The target was the ThiamineS protein from Methanosarcinales: MDMNRKNDITVDVKIVPDDNSEQSVNIEKGATYEDLLKKLDINEESVIVLNDGNATPIDGVIESGKIQVLKITSGG

The starting nanobody, numbered sequentially along its chain: EVQLVESGGGVVQPGGSLRLSCVASRIILSRHVNAWYRQTPGNQRDWLATITIDGITVYADSVKGRFTVSRDNAKNTVYLQMNSLRPEDTALYYCRDLDDDYWGQGTLVTVSS

Folding the sequences together gives this model.
Amino acid sequence: MDMNRKNDITVDVKIVPDDNSEQSVNIEKGATYEDLLKKLDINEESVIVLNDGNATPIDGVIESGKIQVLKITSGG
Amino acid sequence: EVQLVESGGGVVQPGGSLRLSCVASRIILSRHVNAWYRQTPGNQRDWLATITIDGITVYADSVKGRFTVSRDNAKNTVYLQMNSLRPEDTALYYCRDLDDDYWGQGTLVTVSS
């Protein structure tokens, strides 16, 4: 379980297609989308990350915007 | 209220083609991320294809090269062109608005010899 730290930011993430999957995640300031996926225990090869509806490289630093994680495999 | 209505399903022989349409009311589809899914009985809905707001398309491996998602902004419609259809493509097909999480009611595609 993650502990909030002074250098943490909170990001809102929606995991698609899961119902009611919008959640707030605490993560280090300057983290990448790849770091976010690791924190969520999501295999980066099984998803596409969207920022404000646009596909984004996972090695990019998280910017302000709505983050959607689109599952592209049937992972249950 | 927002509605997504799929159409274009039907019965087709293996190797055939169909084009599905998803027409939206009360939302502008080109301002949302849109996706196609399908479902067989007793299974969860499987993701097939997504078209992003800036028009980038991505596909599940199972349909890559056979299916093409596109959008006609003037008609507020998203399409799924399905080529080289196989019996395992038989399913109920749904369009989905990923931003506000709206689903259509589905259109049935049956691929049989």

Every structure and every change in binding described here was predicted, not measured.

## Candidate 1: R96K

With R96K in the binder, the complex was predicted to be more stable. The arginine, in CDR3, had only grazed target P17, whereas lysine formed a salt bridge with target D19. Both are positive, so the gain probably came from better placement of the charge. Binder I53 also picked up target N54, and this candidate became the parent for further mutations.

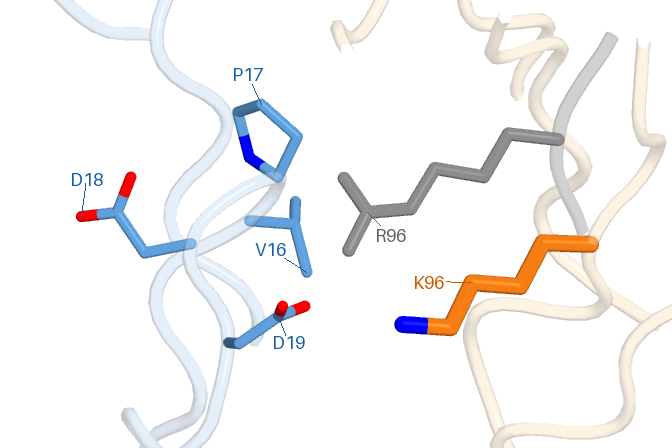
R96K near target V16, P17, D18 and D19, with the old side chain gray, the new one orange and target residues blue. Only one of the repeated predictions is pictured each time, with dashes for its possible hydrogen bonds; the description keeps to bonds found in a majority of the models.

## Candidate 2: K96S

In the K96S variant, predicted recognition of the target was poorer than in the parent. Serine is short and neutral and cannot replace the salt bridge to target D19. That was the likely cost, although the variant could not be placed reliably. K96 stayed.

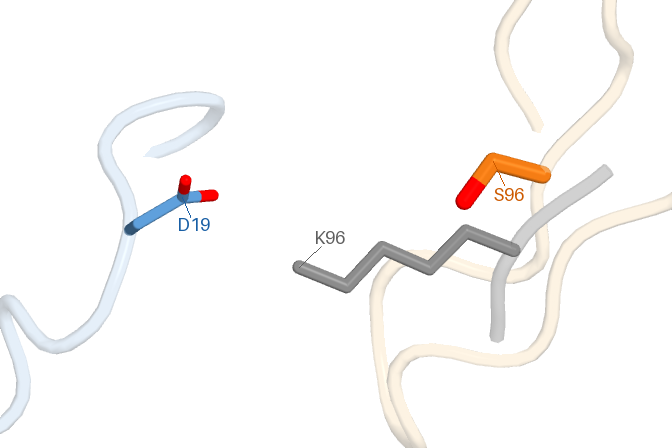
K96S with target D19.

## Candidate 3: V33K+V58L

The V33K+V58L variant was expected to bind far less tightly than the parent and was dropped. Binder V33, in CDR1, had rested against target L50 and G53, and V58, in CDR2, against target L70 and I72. A charge may have suited that nonpolar surface badly, but the pose was uncertain and the mutations came together.

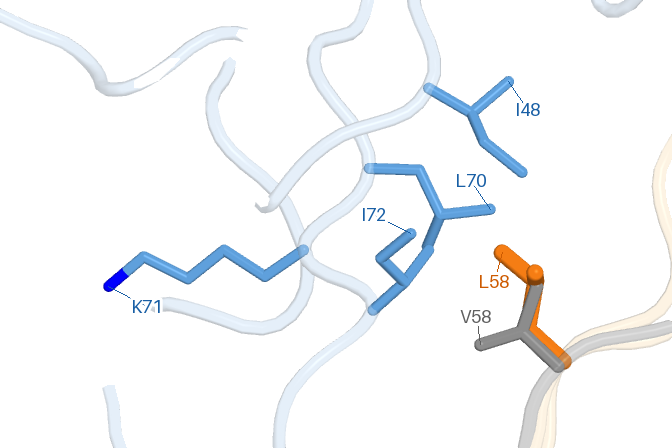
V58L laid onto the parent's pose, beside target I48, L70, K71 and I72.

## Candidate 4: V33I+V58F

Next to the parent, V33I+V58F was predicted to bind about equally well. Isoleucine kept target L50 and G53 and added Q68, while phenylalanine exchanged target L70 and I72 for I48 and A55.

The binder shifted. Its W47 gained target L70 and I72, and its L98 gained L70, but its Y37 and W47 left target P17, and its T52 left target L50. Gains and losses may have cancelled, and the parent stood.

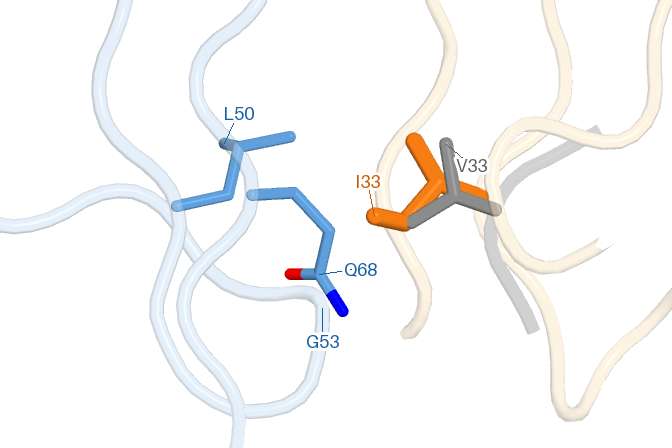
V33I with target L50, G53 and Q68.

## Candidate 5: D101F

D101F, in the binder's CDR3, had a roughly neutral influence on computed binding. A salt bridge with target K14 gave way to packing against that lysine. The pose moved, again breaking contacts with target P17 and L50. New ones may have compensated: binder W47, V58 and D99 reached target I72, I48 and Q68, respectively. The mutation was not kept.

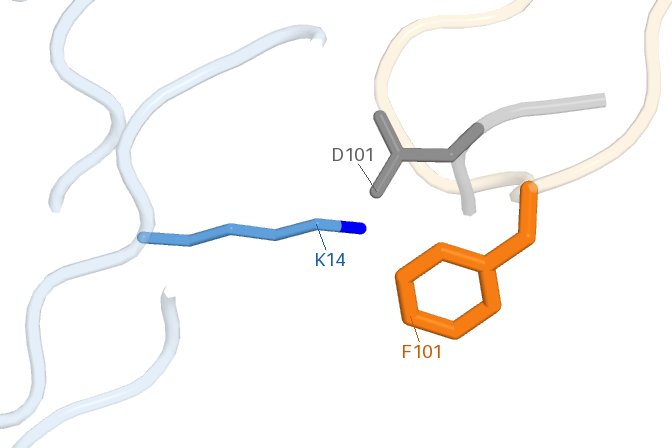
D101F beside target K14, with the old binder laid onto the new pose.

## Candidate 6: D99Q

Introduced into the parent, D99Q loosened predicted binding. Binder D99, in CDR3, had made a backbone hydrogen bond to target K14 and a salt bridge with target K66. Neutral glutamine merely brushed target K14, G53 and Q68, suggesting that the charge mattered. Binder W47 gained target L70 and I72, but contacts with target P17 and L50 were lost. D99 stayed.

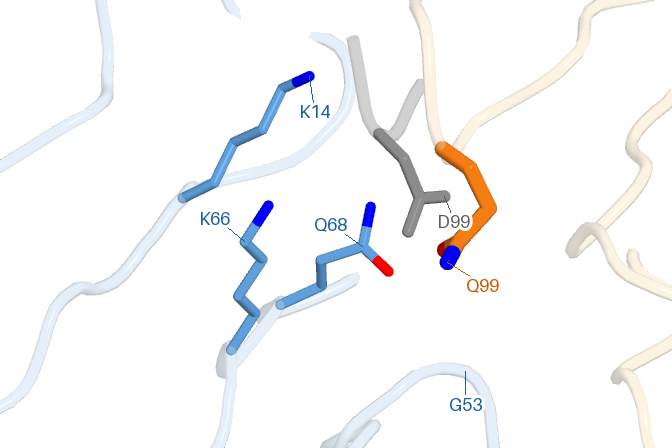
D99Q with target K14, G53, K66 and Q68.

## Candidate 7: D99N

Once the binder acquired D99N, the modelled complex was less stable. Asparagine is close to aspartate in shape and kept the backbone bond to target K14, but it has no charge to offer target K66. This again pointed to the salt bridge, though the pose also shifted, moving binder W47 from target P17 to I48, L70 and I72. The parent was retained.

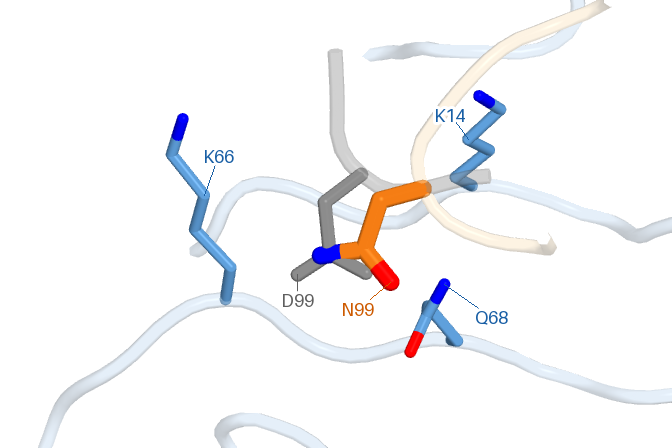
D99N with target K14, K66 and Q68.

## Candidate 8: D99W

With D99W, computed recognition of the target fell below the parent's. Tryptophan preserved the backbone bond to target K14 and lay against target K66 and Q68, while binder I53 lost target N54. A broad aromatic surface apparently could not replace the charge pair, and the candidate was set aside.

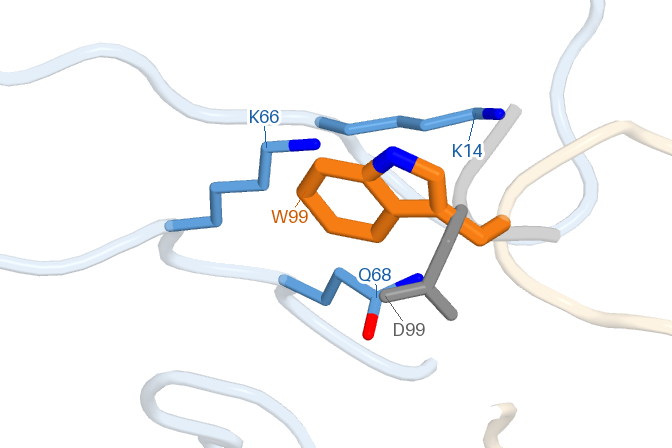
D99W with target K14, K66 and Q68.

## Candidate 9: D99M

The D99M variant was expected to hold the target less tightly than the parent did. Methionine made a backbone hydrogen bond to target K66, in place of the salt bridge and the bond to target K14. A flexible nonpolar chain seemed no substitute for the acid either, so D99 remained.

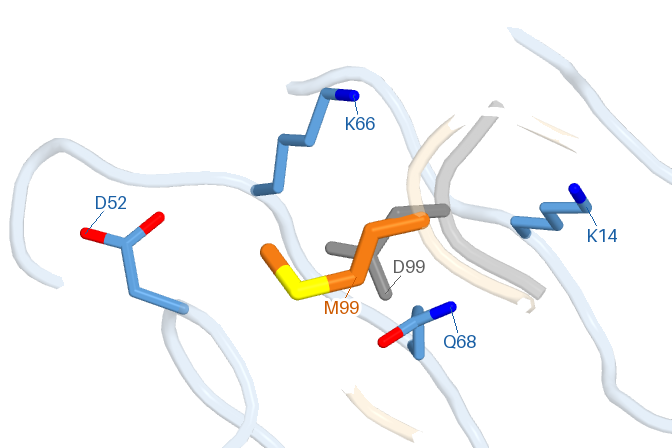
D99M with target K14, D52, K66 and Q68.

## Candidate 10: V33Q

Compared with the parent, V33Q was predicted to bind far worse and was discarded. Here the loss belonged to binder position 33 alone. No dependable pose emerged, but a longer, polar side chain plausibly fitted poorly where compact valine had met target L50 and G53.

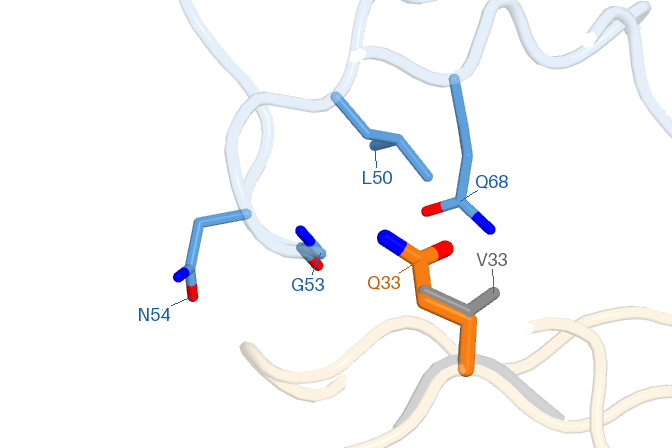
V33Q laid onto the parent's pose, beside target L50, G53, N54 and Q68.

## Candidate 11: I53T+D99N

Within the binding loops, I53T+D99N disfavored modelled binding. Threonine, in CDR2, kept isoleucine's main-chain bond with target G53 and added hydrogen bonds to target G53 and N54. Asparagine traded target K14 and K66 for a hydrogen bond to Q68, and binder D101 came near the similarly charged target E22.

D99N had already hurt on its own, so threonine's contribution remained unclear. Neither mutation was kept.

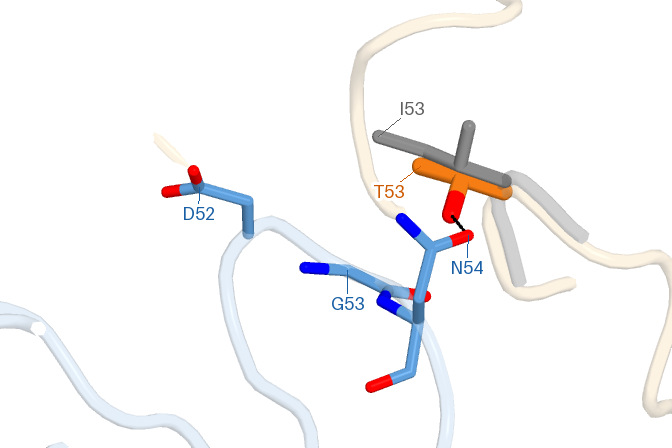
I53T with target D52, G53 and N54.

## Candidate 12: V33L+D99Y

Built into the parent, V33L+D99Y greatly weakened predicted binding. Tyrosine removed the charge that had paired with target K66, and leucine may have fitted less well than valine against target L50 and G53. Without a trustworthy pose or either single mutant, the loss could not be apportioned. The parent stood.

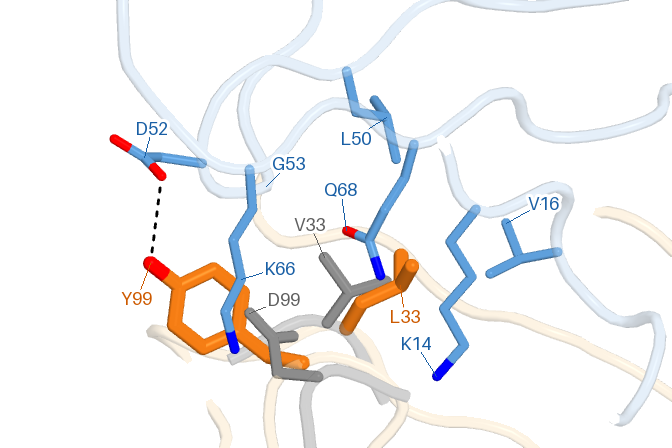
V33L+D99Y with target K14, V16, L50, D52, G53, K66 and Q68.

## Candidate 13: V33I+L98Y

With V33I+L98Y in the binder, the complex was computed to be far less stable. Binder L98, in CDR3, had touched target V16 and made a backbone bond to target K14. The larger tyrosine was a suspect, since isoleucine at binder position 33 had earlier fitted against target L50 and G53. But that had been alongside V58F, and this variant's pose was unresolved. Both mutations were dropped.

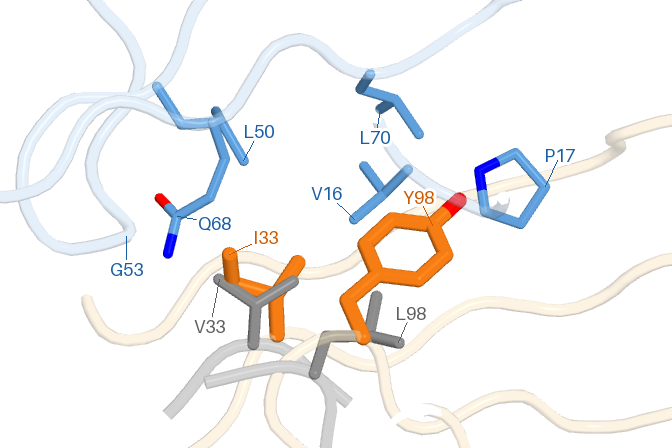
V33I+L98Y with target V16, P17, L50, G53, Q68 and L70.

## Candidate 14: T50V

In the T50V variant, predicted recognition was greatly improved over the parent. Threonine, in CDR2, had leaned on target L70; valine kept that contact and also reached target P17. Swapping a hydroxyl for a methyl hardly changes the size, so the benefit probably came from matching a nonpolar side chain to nonpolar neighbors. This became the parent.

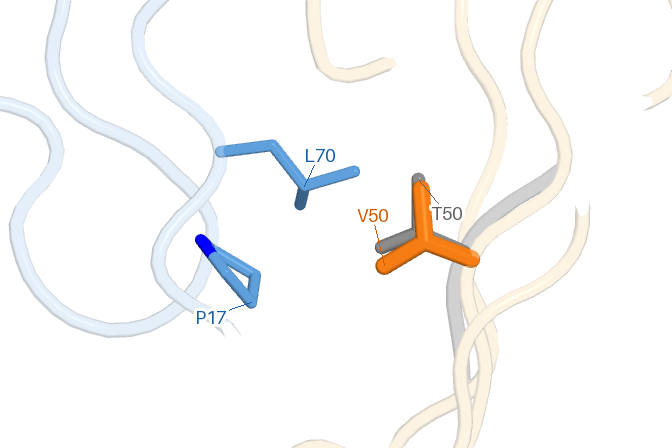
T50V with target P17 and L70.

## Candidate 15: D99S

The D99S variant was expected to bind less tightly than the new parent. Serine only skimmed target K14 and Q68, giving up the backbone bond to K14 and the salt bridge with target K66. Binder L98 gained a backbone bond to target Q68, apparently too little to compensate. D99 stayed.

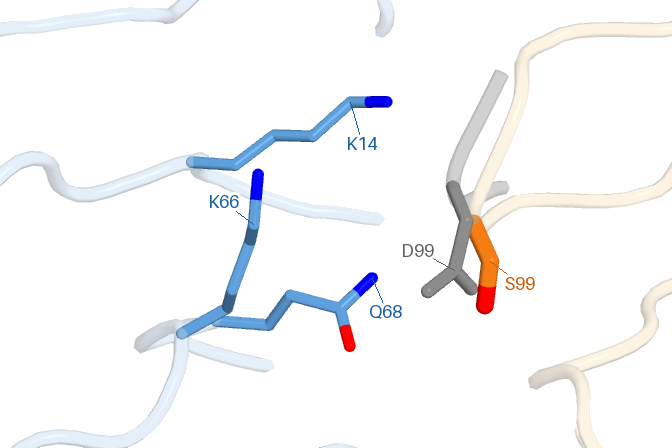
D99S with target K14, K66 and Q68.

## Candidate 16: R31T

Beside the parent, R31T was predicted to bind about as well. Neither side chain at this CDR1 position engaged the target consistently, which probably explained the indifference, although binder D61 lost touch with target S74. The mutation was not carried forward.

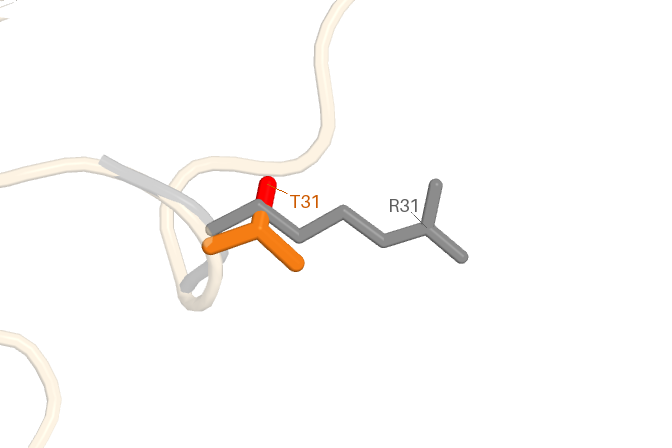
R31T, with no target residue close enough to be drawn.

## Candidate 17: I53V+Y59V

I53V+Y59V, both in the binder's CDR2, favored predicted binding. The smaller V53 kept the main-chain bond and packing with target G53 and also touched target N54, while binder D54 lost a backbone bond to that asparagine. Binder position 59 made no lasting contact before or after. These modest changes did not clearly explain the gain, and neither mutation could be credited alone. Both were kept.

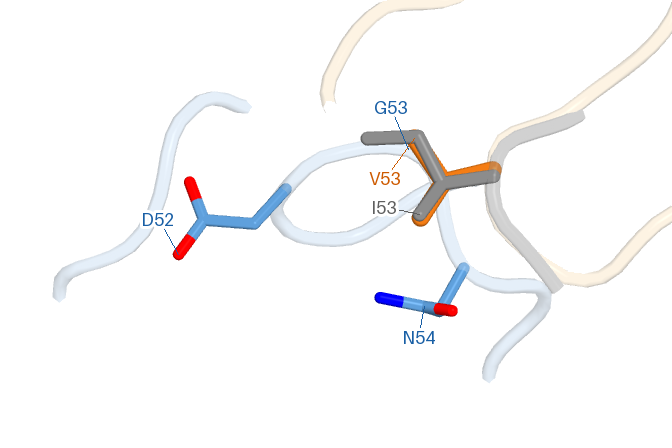
I53V with target D52, G53 and N54.

## What the target wanted

The best design carried T50V+I53V+Y59V+R96K and was predicted to bind far better than the start: EVQLVESGGGVVQPGGSLRLSCVASRIILSRHVNAWYRQTPGNQRDWLAVITVDGITVVADSVKGRFTVSRDNAKNTVYLQMNSLRPEDTALYYCKDLDDDYWGQGTLVTVSS

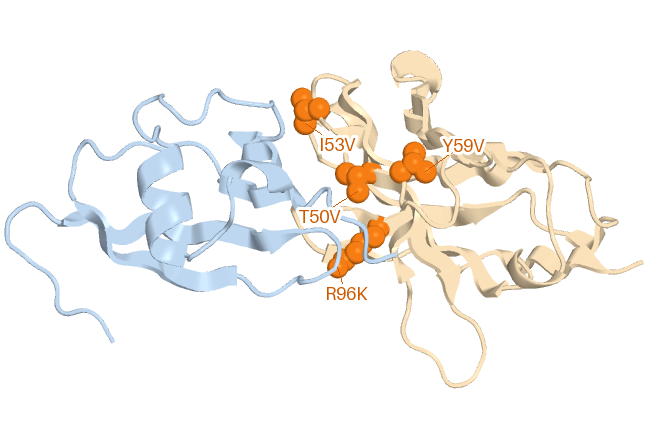
The final complex, with the target pale blue, the binder pale orange and side chains that differ from the start as orange spheres.

The predictions favored compact, nonpolar side chains over the target's hydrophobic surface: binder V33 against target L50, V50 against target P17 and L70, and V58 against target L70 and I72. Nearby, binder L98 covered target V16, framework residues Y37 and W47 held target P17, and binder V53 paired its backbone with that of target G53.

In CDR3 they favored charged side chains. Binder D99 and D100 paired with target K66, and every replacement tried for D99, all of them neutral, fared worse. Binder D101 paired with target K14, though phenylalanine was tolerated there. Lysine was preferred to arginine or serine at binder position 96, where it first bridged to target D19 and, in the final design, hydrogen-bonded to target N20.

For a new binder, then, the predictions favored keeping valine at 50, lysine at 96 and aspartate at 99. They argued against long polar side chains at 33 and, less certainly, against a bulky aromatic at 98.